Substitutions in a minibinder designed against translation initiation factor IF-3

The target is IF-3 from Wigglesworthia glossinidia brevipalpis, a bacterial translation initiation factor. The site is a helix and its neighbouring loops, where exposed hydrophobic side chains lie among acidic ones.

Target sequence: MLYTKKLNKKKLNTKEINIKTGKKFYSIRLHKINEEIKAKTVRLTGINGVQLGIVPIKEAIFKSLELEMDLVEISPNSNPPVCKIMNYGKFLYEKNKSNKEQKRKQKIINTKEIKFRPNTDTGDYKVKLRNLTRFLENGKKVKISLRFRGREMVHKKIGINMLNRICSDLKEISSIESFPNKIEGRQMTLILVPKK

Starting binder, 94 residues: DLQRLKRLFHRRRREFGRLIERVYREIQRTRDPEIKERKIDRLMELVYRFNRLGGRISRILRKSGSSEARRLRRLIARVSRRFDRKLEEVLASN

A model of the two together, with the target as the first chain:
Amino acid sequence: MLYTKKLNKKKLNTKEINIKTGKKFYSIRLHKINEEIKAKTVRLTGINGVQLGIVPIKEAIFKSLELEMDLVEISPNSNPPVCKIMNYGKFLYEKNKSNKEQKRKQKIINTKEIKFRPNTDTGDYKVKLRNLTRFLENGKKVKISLRFRGREMVHKKIGINMLNRICSDLKEISSIESFPNKIEGRQMTLILVPKK
Amino acid sequence: DLQRLKRLFHRRRREFGRLIERVYREIQRTRDPEIKERKIDRLMELVYRFNRLGGRISRILRKSGSSEARRLRRLIARVSRRFDRKLEEVLASN
């Protein structure tokens, strides 16, 4: 998609058609911008994170016009809503580019699964950690499955502590892709990826 | 308010007018296809930026019923069409 070559007058009013492939599905996180913002006063964050205080919406809009940027309502549920002046098109482009790069890397990385129990002993833990280290150093994604049996399901906190320990022990060579919020199907799943 | 928007528009109209004319003339004098293509991309971006600004101002002015707001909206549209025609000429020629 070449946004400069496809640019025409129609995009000034309802920017959508020629960028729809990323924008439509990307808009799950849609923000209200500019004249779409209904609040009468907003907490305004300017360029580089500079706090400009609480201002009337008209002043925030005018400031964004002067800077040739967008006024973006980033926290609509705050009182007053929080708005930020930014290039929203660039923000969406960079977010979409980052997501595509992550997906490409995942497609070429084989995933290796290692299973743990809440009560994994120190010796077994060290062996599994060594294997996780080896996989991550070889560019593999690792899936760490923590399984609960019977009454072990009441020990969610112990499980979370084990997963946190694994993350800490591997932080120099890995990044967290997914950390579990809850037990699903009698297990919790942690996903780590190699650091760049 | 209306007068602030009018002053902003006229300032930007003059600024973009100078830039668009300069880049337009540079394109006419450029023979290297790669350099010319980059200048065409710049012209497209300048026209886009102006039209986006004009569109935002026109949308704000739509809420006003004053004759001055309506006149400014018509001026915005005329200037936008003039810049669009310059770009269309360049694209048709290259």

All structures here are predicted, and every effect on binding is a computed judgement of the modelled interface, not a measurement.

In the starting design, binder helix 1 places L8 against target F62 and L65, and F16 against target E68. Binder R4 pairs with target E59, and binder R12 hydrogen-bonds to the backbone of target E66. On binder helix 2, R49 and R52 form salt bridges with target E68 and D70, respectively, while L53 rests on target L65. Binder R56 touches target N34 and L65, pairs with E35, and hydrogen-bonds to N34, S64 and the M69 backbone. This is the first working design. All substitutions are in the binder, and each mutant is compared with the working design from which it is made.

R4L/Y48W/R52A is a poorer predicted binder and is set aside. Leucine at position 4 still touches target F62 but cannot pair with E59, and alanine at 52 gives up the salt bridge to target D70. The pose shifts, and binder W48 reaches target L2 and Y3, whereas the tyrosine had no stable partner. The added packing apparently fails to offset the loss of two charge pairs.

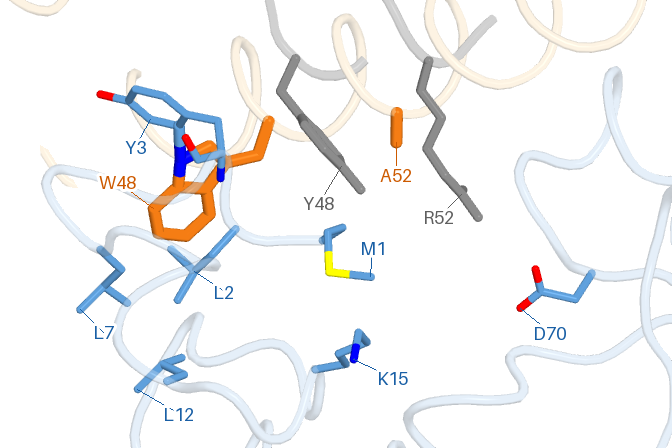
Y48W and R52A are shown with target L2, Y3 and D70, with old side chains in gray, new ones in orange and target residues in blue. In every panel, a dashed line is a polar contact in that particular model; the text counts only contacts that most of the models share.

L5Y/R12L/E45D is a better predicted binder and becomes the working design. On helix 1, tyrosine at 5 lies against target F62, which the leucine only grazed, and position 12 trades its backbone hydrogen bond for packing against target E68. Position 45, on helix 2, has no lasting contact before or after. In the adjusted pose, binder R11 takes over the bond to the target E66 backbone and pairs with E68, although binder E15 also comes near that acid. Aromatic packing and the recruitment of R11 are plausible sources of the gain, but neither is tested alone.

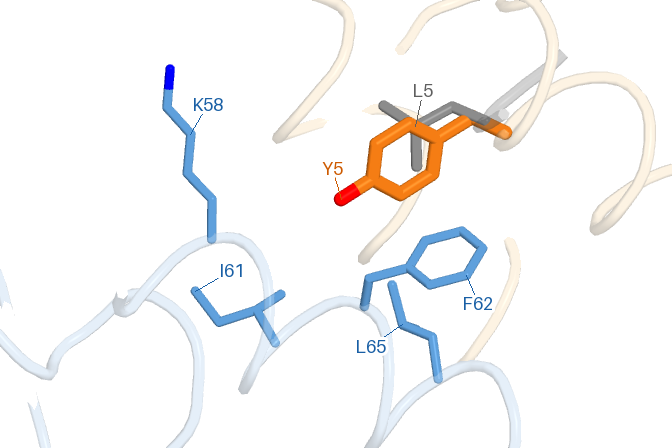
L5Y is shown with target K58, I61, F62 and L65.

L53N/R56M gives a far poorer predicted binder and is dropped. In the working design, binder L53 lies against target E68, and R56, a turn further along helix 2, holds its polar network around target N34 and S64. Asparagine is much less hydrophobic than leucine, and methionine cannot reproduce that network. The mutant cannot be placed reliably on the target, so its contacts are unknown.

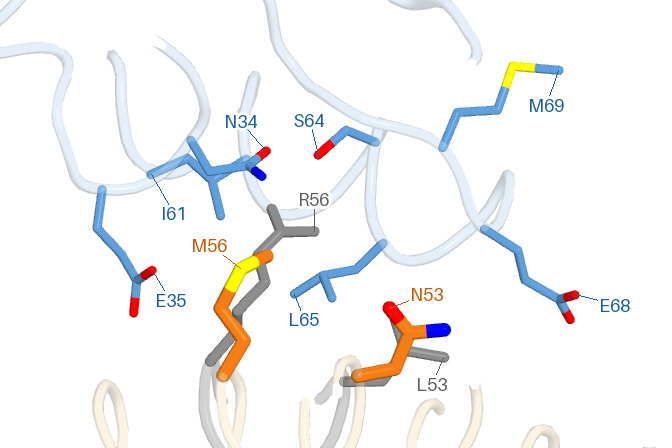
R56M and L53N are shown with target N34, E35, S64, L65 and E68.

With K6R/E15R/R56M, the result is a poorer predicted binder, and the working design stands. Position 6 stays out of the interface. Arginine at 15 turns a like-charge approach to target E68 into a salt bridge, but binder R11 and R49 lose their bridges to that residue as the pose moves, and binder R4 loses target E59. Methionine at 56 fits against target N34, I61 and L65 without the arginine's polar bonds. The new interactions may be worth less than those they displace.

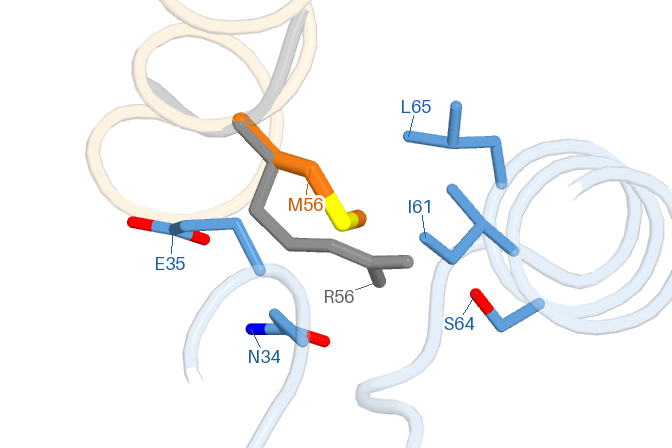
R56M is shown with target N34, E35, I61, S64 and L65, with the old binder overlaid on the new pose.

R11F/V23T/R56M is a much poorer predicted binder and is not kept. Phenylalanine at 11 lacks the charged group with which arginine engages target E68 and the E66 backbone, while binder V23 has no regular contact to lose. No reliable pose emerges. Removing a polar anchor from each of two helices may be too much for this design.

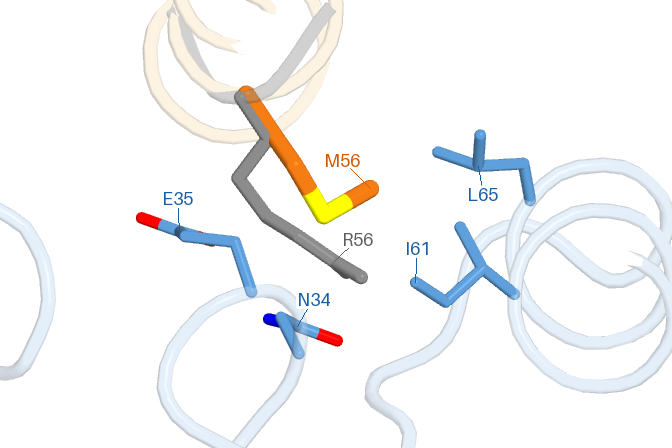
R56M appears beside target N34, E35, I61 and L65, with the old binder overlaid on the new pose.

L19R/Y48E/L53N yields a poorer predicted binder, leaving the working design unchanged. Two previously idle positions find partners: arginine at 19, on helix 1, pairs with target E68, and glutamate at 48, on helix 2, pairs with target R147 and R149. Asparagine at 53, however, only brushes target L65 and E68, where leucine had packed against E68. Binder R11 also exchanges its earlier contacts for a salt bridge to target E66. Looser packing at 53 may outweigh the added charge pairs.

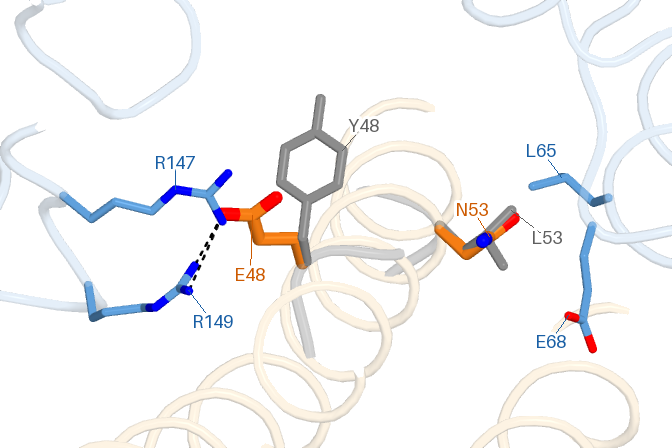
Y48E and L53N are shown with target L65, E68, R147 and R149, with the old binder overlaid on the new pose.

L2F/L19R/Y48E makes a better predicted binder and is carried forward. Binder R19 again pairs with target E68, while binder R11 loses its bridge there. In the shifted pose, binder E48 pairs with target R186, and binder M44 lies against the same arginine. Position 2 makes no persistent contact as either residue. This mutant differs from the preceding one only in keeping L53 and carrying L2F, which suggests that L53N was the liability, although an indirect benefit from L2F is possible.

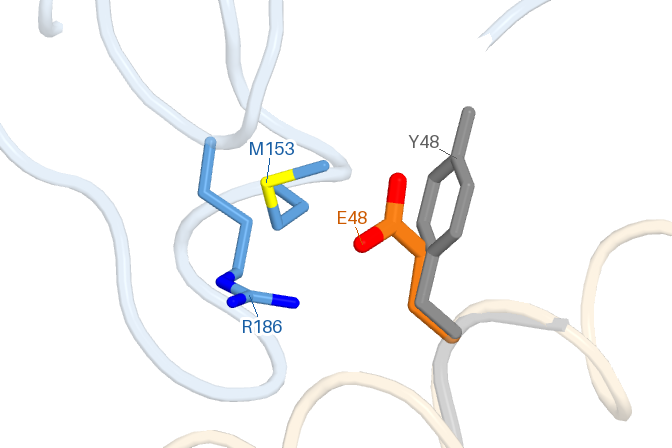
Y48E is shown with target M153 and R186, with the old binder overlaid on the new pose.

R11Y/R19H/R56Y is a far poorer predicted binder and is discarded. The three arginines had supplied, respectively, a hydrogen bond to the target E66 backbone, a salt bridge to E68, and hydrogen bonds to N34, S64 and M69. Largely uncharged rings are probably poor replacements on this acidic surface, but the pose is too uncertain to show what each does.

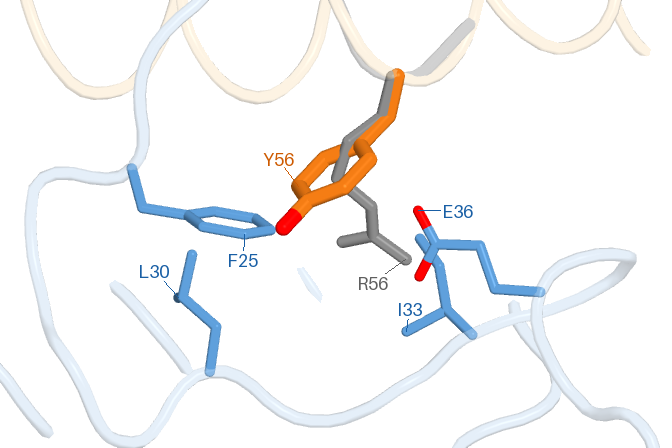
R56Y is shown with target F25, L30, I33 and E36, with the old binder overlaid on the new pose.

Y5W/D41Y produces a poorer predicted binder, so neither substitution is retained. Tryptophan at 5 covers target L65 as well as F62. On helix 2, position 41 goes from skimming target R147 and R186 to resting on target L2. As the binder moves, its R11 swaps the hydrogen bond to the target E66 backbone for a salt bridge to that residue, and its M44 leaves target R186 for target L2. These exchanges do not clearly explain the decline.

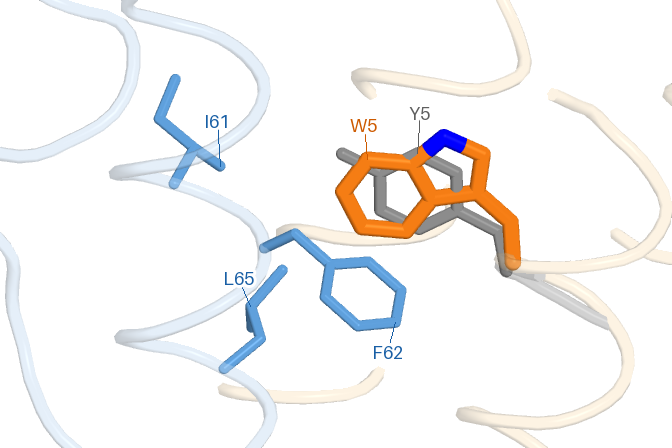
Y5W appears beside target I61, F62 and L65, with the old binder overlaid on the new pose.

For D41W/L53M/R56K, the outcome is a much poorer predicted binder, and the working design stays. Lysine at 56 preserves the arginine's contacts, and methionine at 53 touches target L65 in addition to E68. Tryptophan at 41 finds different partners, target I19 and Y93, while binder L8 loses target E66 and binder M44 loses target R186. The bulky ring may favor a less suitable pose, but the local contacts do not account for so large a drop.

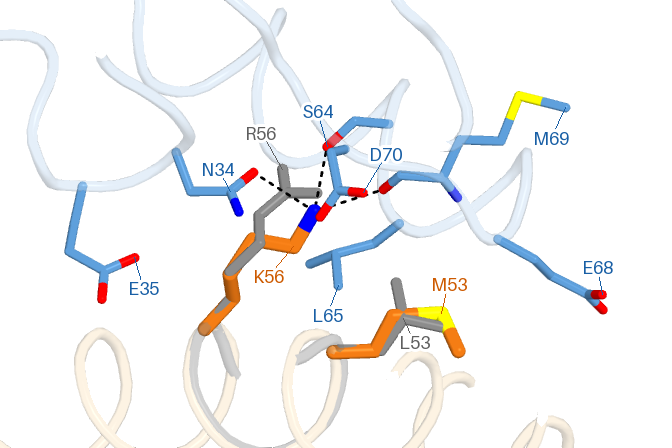
R56K and L53M are shown with target N34, S64, L65, E68 and M69, with the old binder overlaid on the new pose.

R56T/R81Y is a poorer predicted binder and is set aside. Threonine at 56 keeps contact with target N34 and L65 but makes none of the arginine's hydrogen bonds. Position 81, on helix 3, remains outside the interface. Salt bridges rearrange, with binder R4 losing target E59 while binder D1 and R11 gain target K58 and E68, respectively. Threonine may be too short to compensate through packing.

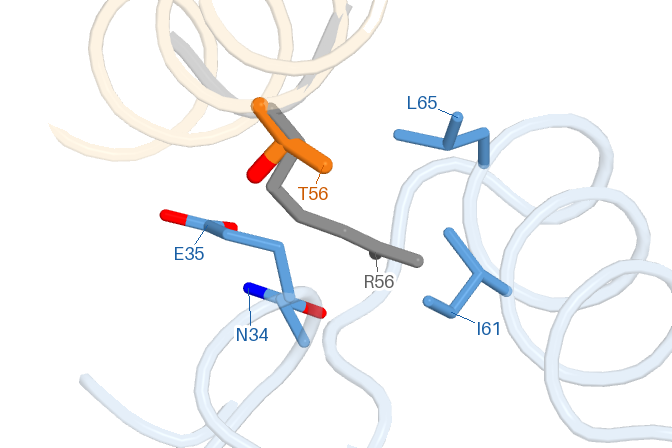
R56T is shown with target N34, E35, I61 and L65, with the old binder overlaid on the new pose.

M44I/R56M gives a better predicted binder and becomes the working design. Methionine at 56 forgoes the hydrogen bonds and lies across target N34, E35 and L65, while isoleucine at 44 releases target R186. The pose adjusts, adding salt bridges from binder R4 to target E66 and from binder R11 to target E68, and a hydrogen bond from binder D45 to target N87. A long, flexible nonpolar side chain can evidently serve at 56. The earlier losses with R56M may therefore reflect its companion substitutions or the earlier background, and the gain here belongs to the pair.

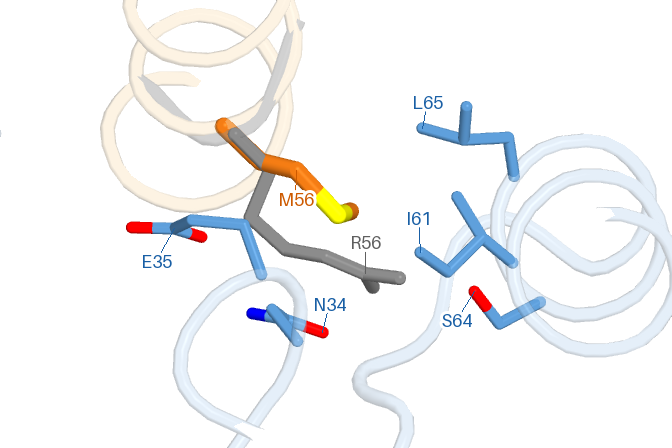
R56M appears among target N34, E35, I61, S64 and L65, with the old binder overlaid on the new pose.

D1W/R11N/D84I is a far poorer predicted binder and is dropped. At the binder's N terminus, tryptophan replaces a salt bridge to target K58 with packing against K58, E59 and F62. Asparagine at 11 holds neither the target E66 backbone nor E68. Isoleucine at 84 brings an unused helix 3 position against target N13, T14 and I17, and the shifted binder loses hydrogen bonds to target N87 and the E68 backbone. The extra nonpolar contact seems a poor trade for these polar interactions.

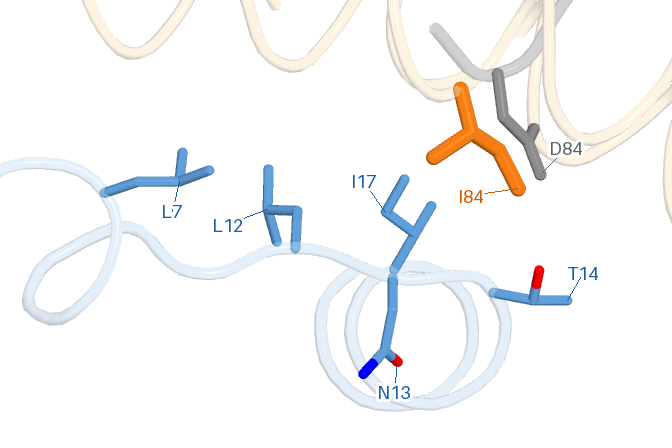
D84I is shown with target L7, L12, N13, T14 and I17.

E15R/R52Q results in a poorer predicted binder and is not adopted. Arginine at 15 pairs with target E68, which the glutamate hardly reached. Glutamine at 52 contacts target M1 and hydrogen-bonds to D70, but lacks the arginine's salt bridge to D70 and its bond to N87. The pose shifts, and helix 1 loses contacts with target L65 and E66. As with R52A, the missing charge opposite target D70 is a plausible cost.

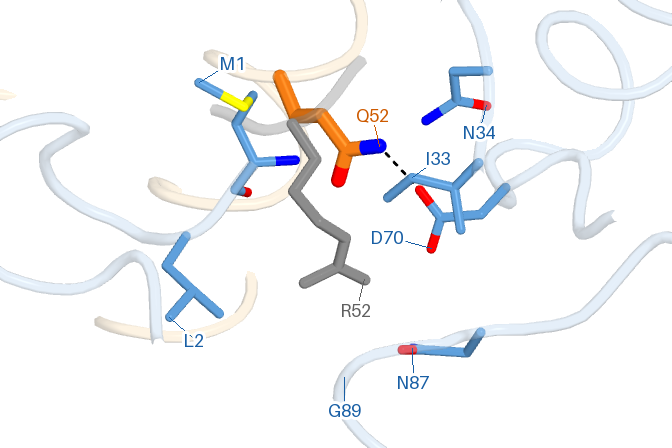
R52Q is shown with target M1, N34, D70 and N87.

The best design overall is the one reached with M44I/R56M, which carries L2F/L5Y/R12L/L19R/M44I/E45D/Y48E/R56M in total. It is a far better predicted binder than the starting design, and its interface is modelled with confidence.

Final sequence: DFQRYKRLFHRLRREFGRRIERVYREIQRTRDPEIKERKIDRLIDLVERFNRLGGMISRILRKSGSSEARRLRRLIARVSRRFDRKLEEVLASN

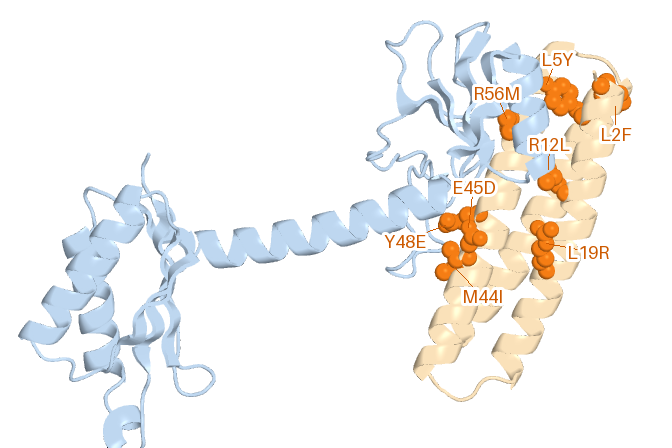
The final complex is shown with the target in pale blue, the binder in pale orange and side chains that differ from the start as orange spheres.

Against this target, the predictions favor two helices that present a hydrophobic centre bordered by arginines. Binder Y5, L8, L53 and I57 cover the patch formed by target F62 and L65, and binder L12 and F16 lie against target E68. Around them, binder R4 pairs with target E59 and E66, binder R11 and R19 with target E68, binder R52 with target D70, and binder R59 with target E35. Binder R11 and R49 also hold the target backbone, while aspartates at 1 and 45 meet target K58 and N87. Position 56 appears to suit a long side chain against target N34 and L65, either arginine or, in the final background, methionine.

The predictions disfavor mutants that replace binder R11, R52 or L53, shorten position 56 to threonine, or add an arginine at 15. They also disfavor those with new hydrophobic bulk at 1, 41, 48 or 84, where added contacts come with a shifted pose and losses elsewhere. Because every substitution is made alongside others, these preferences are inferences from combinations.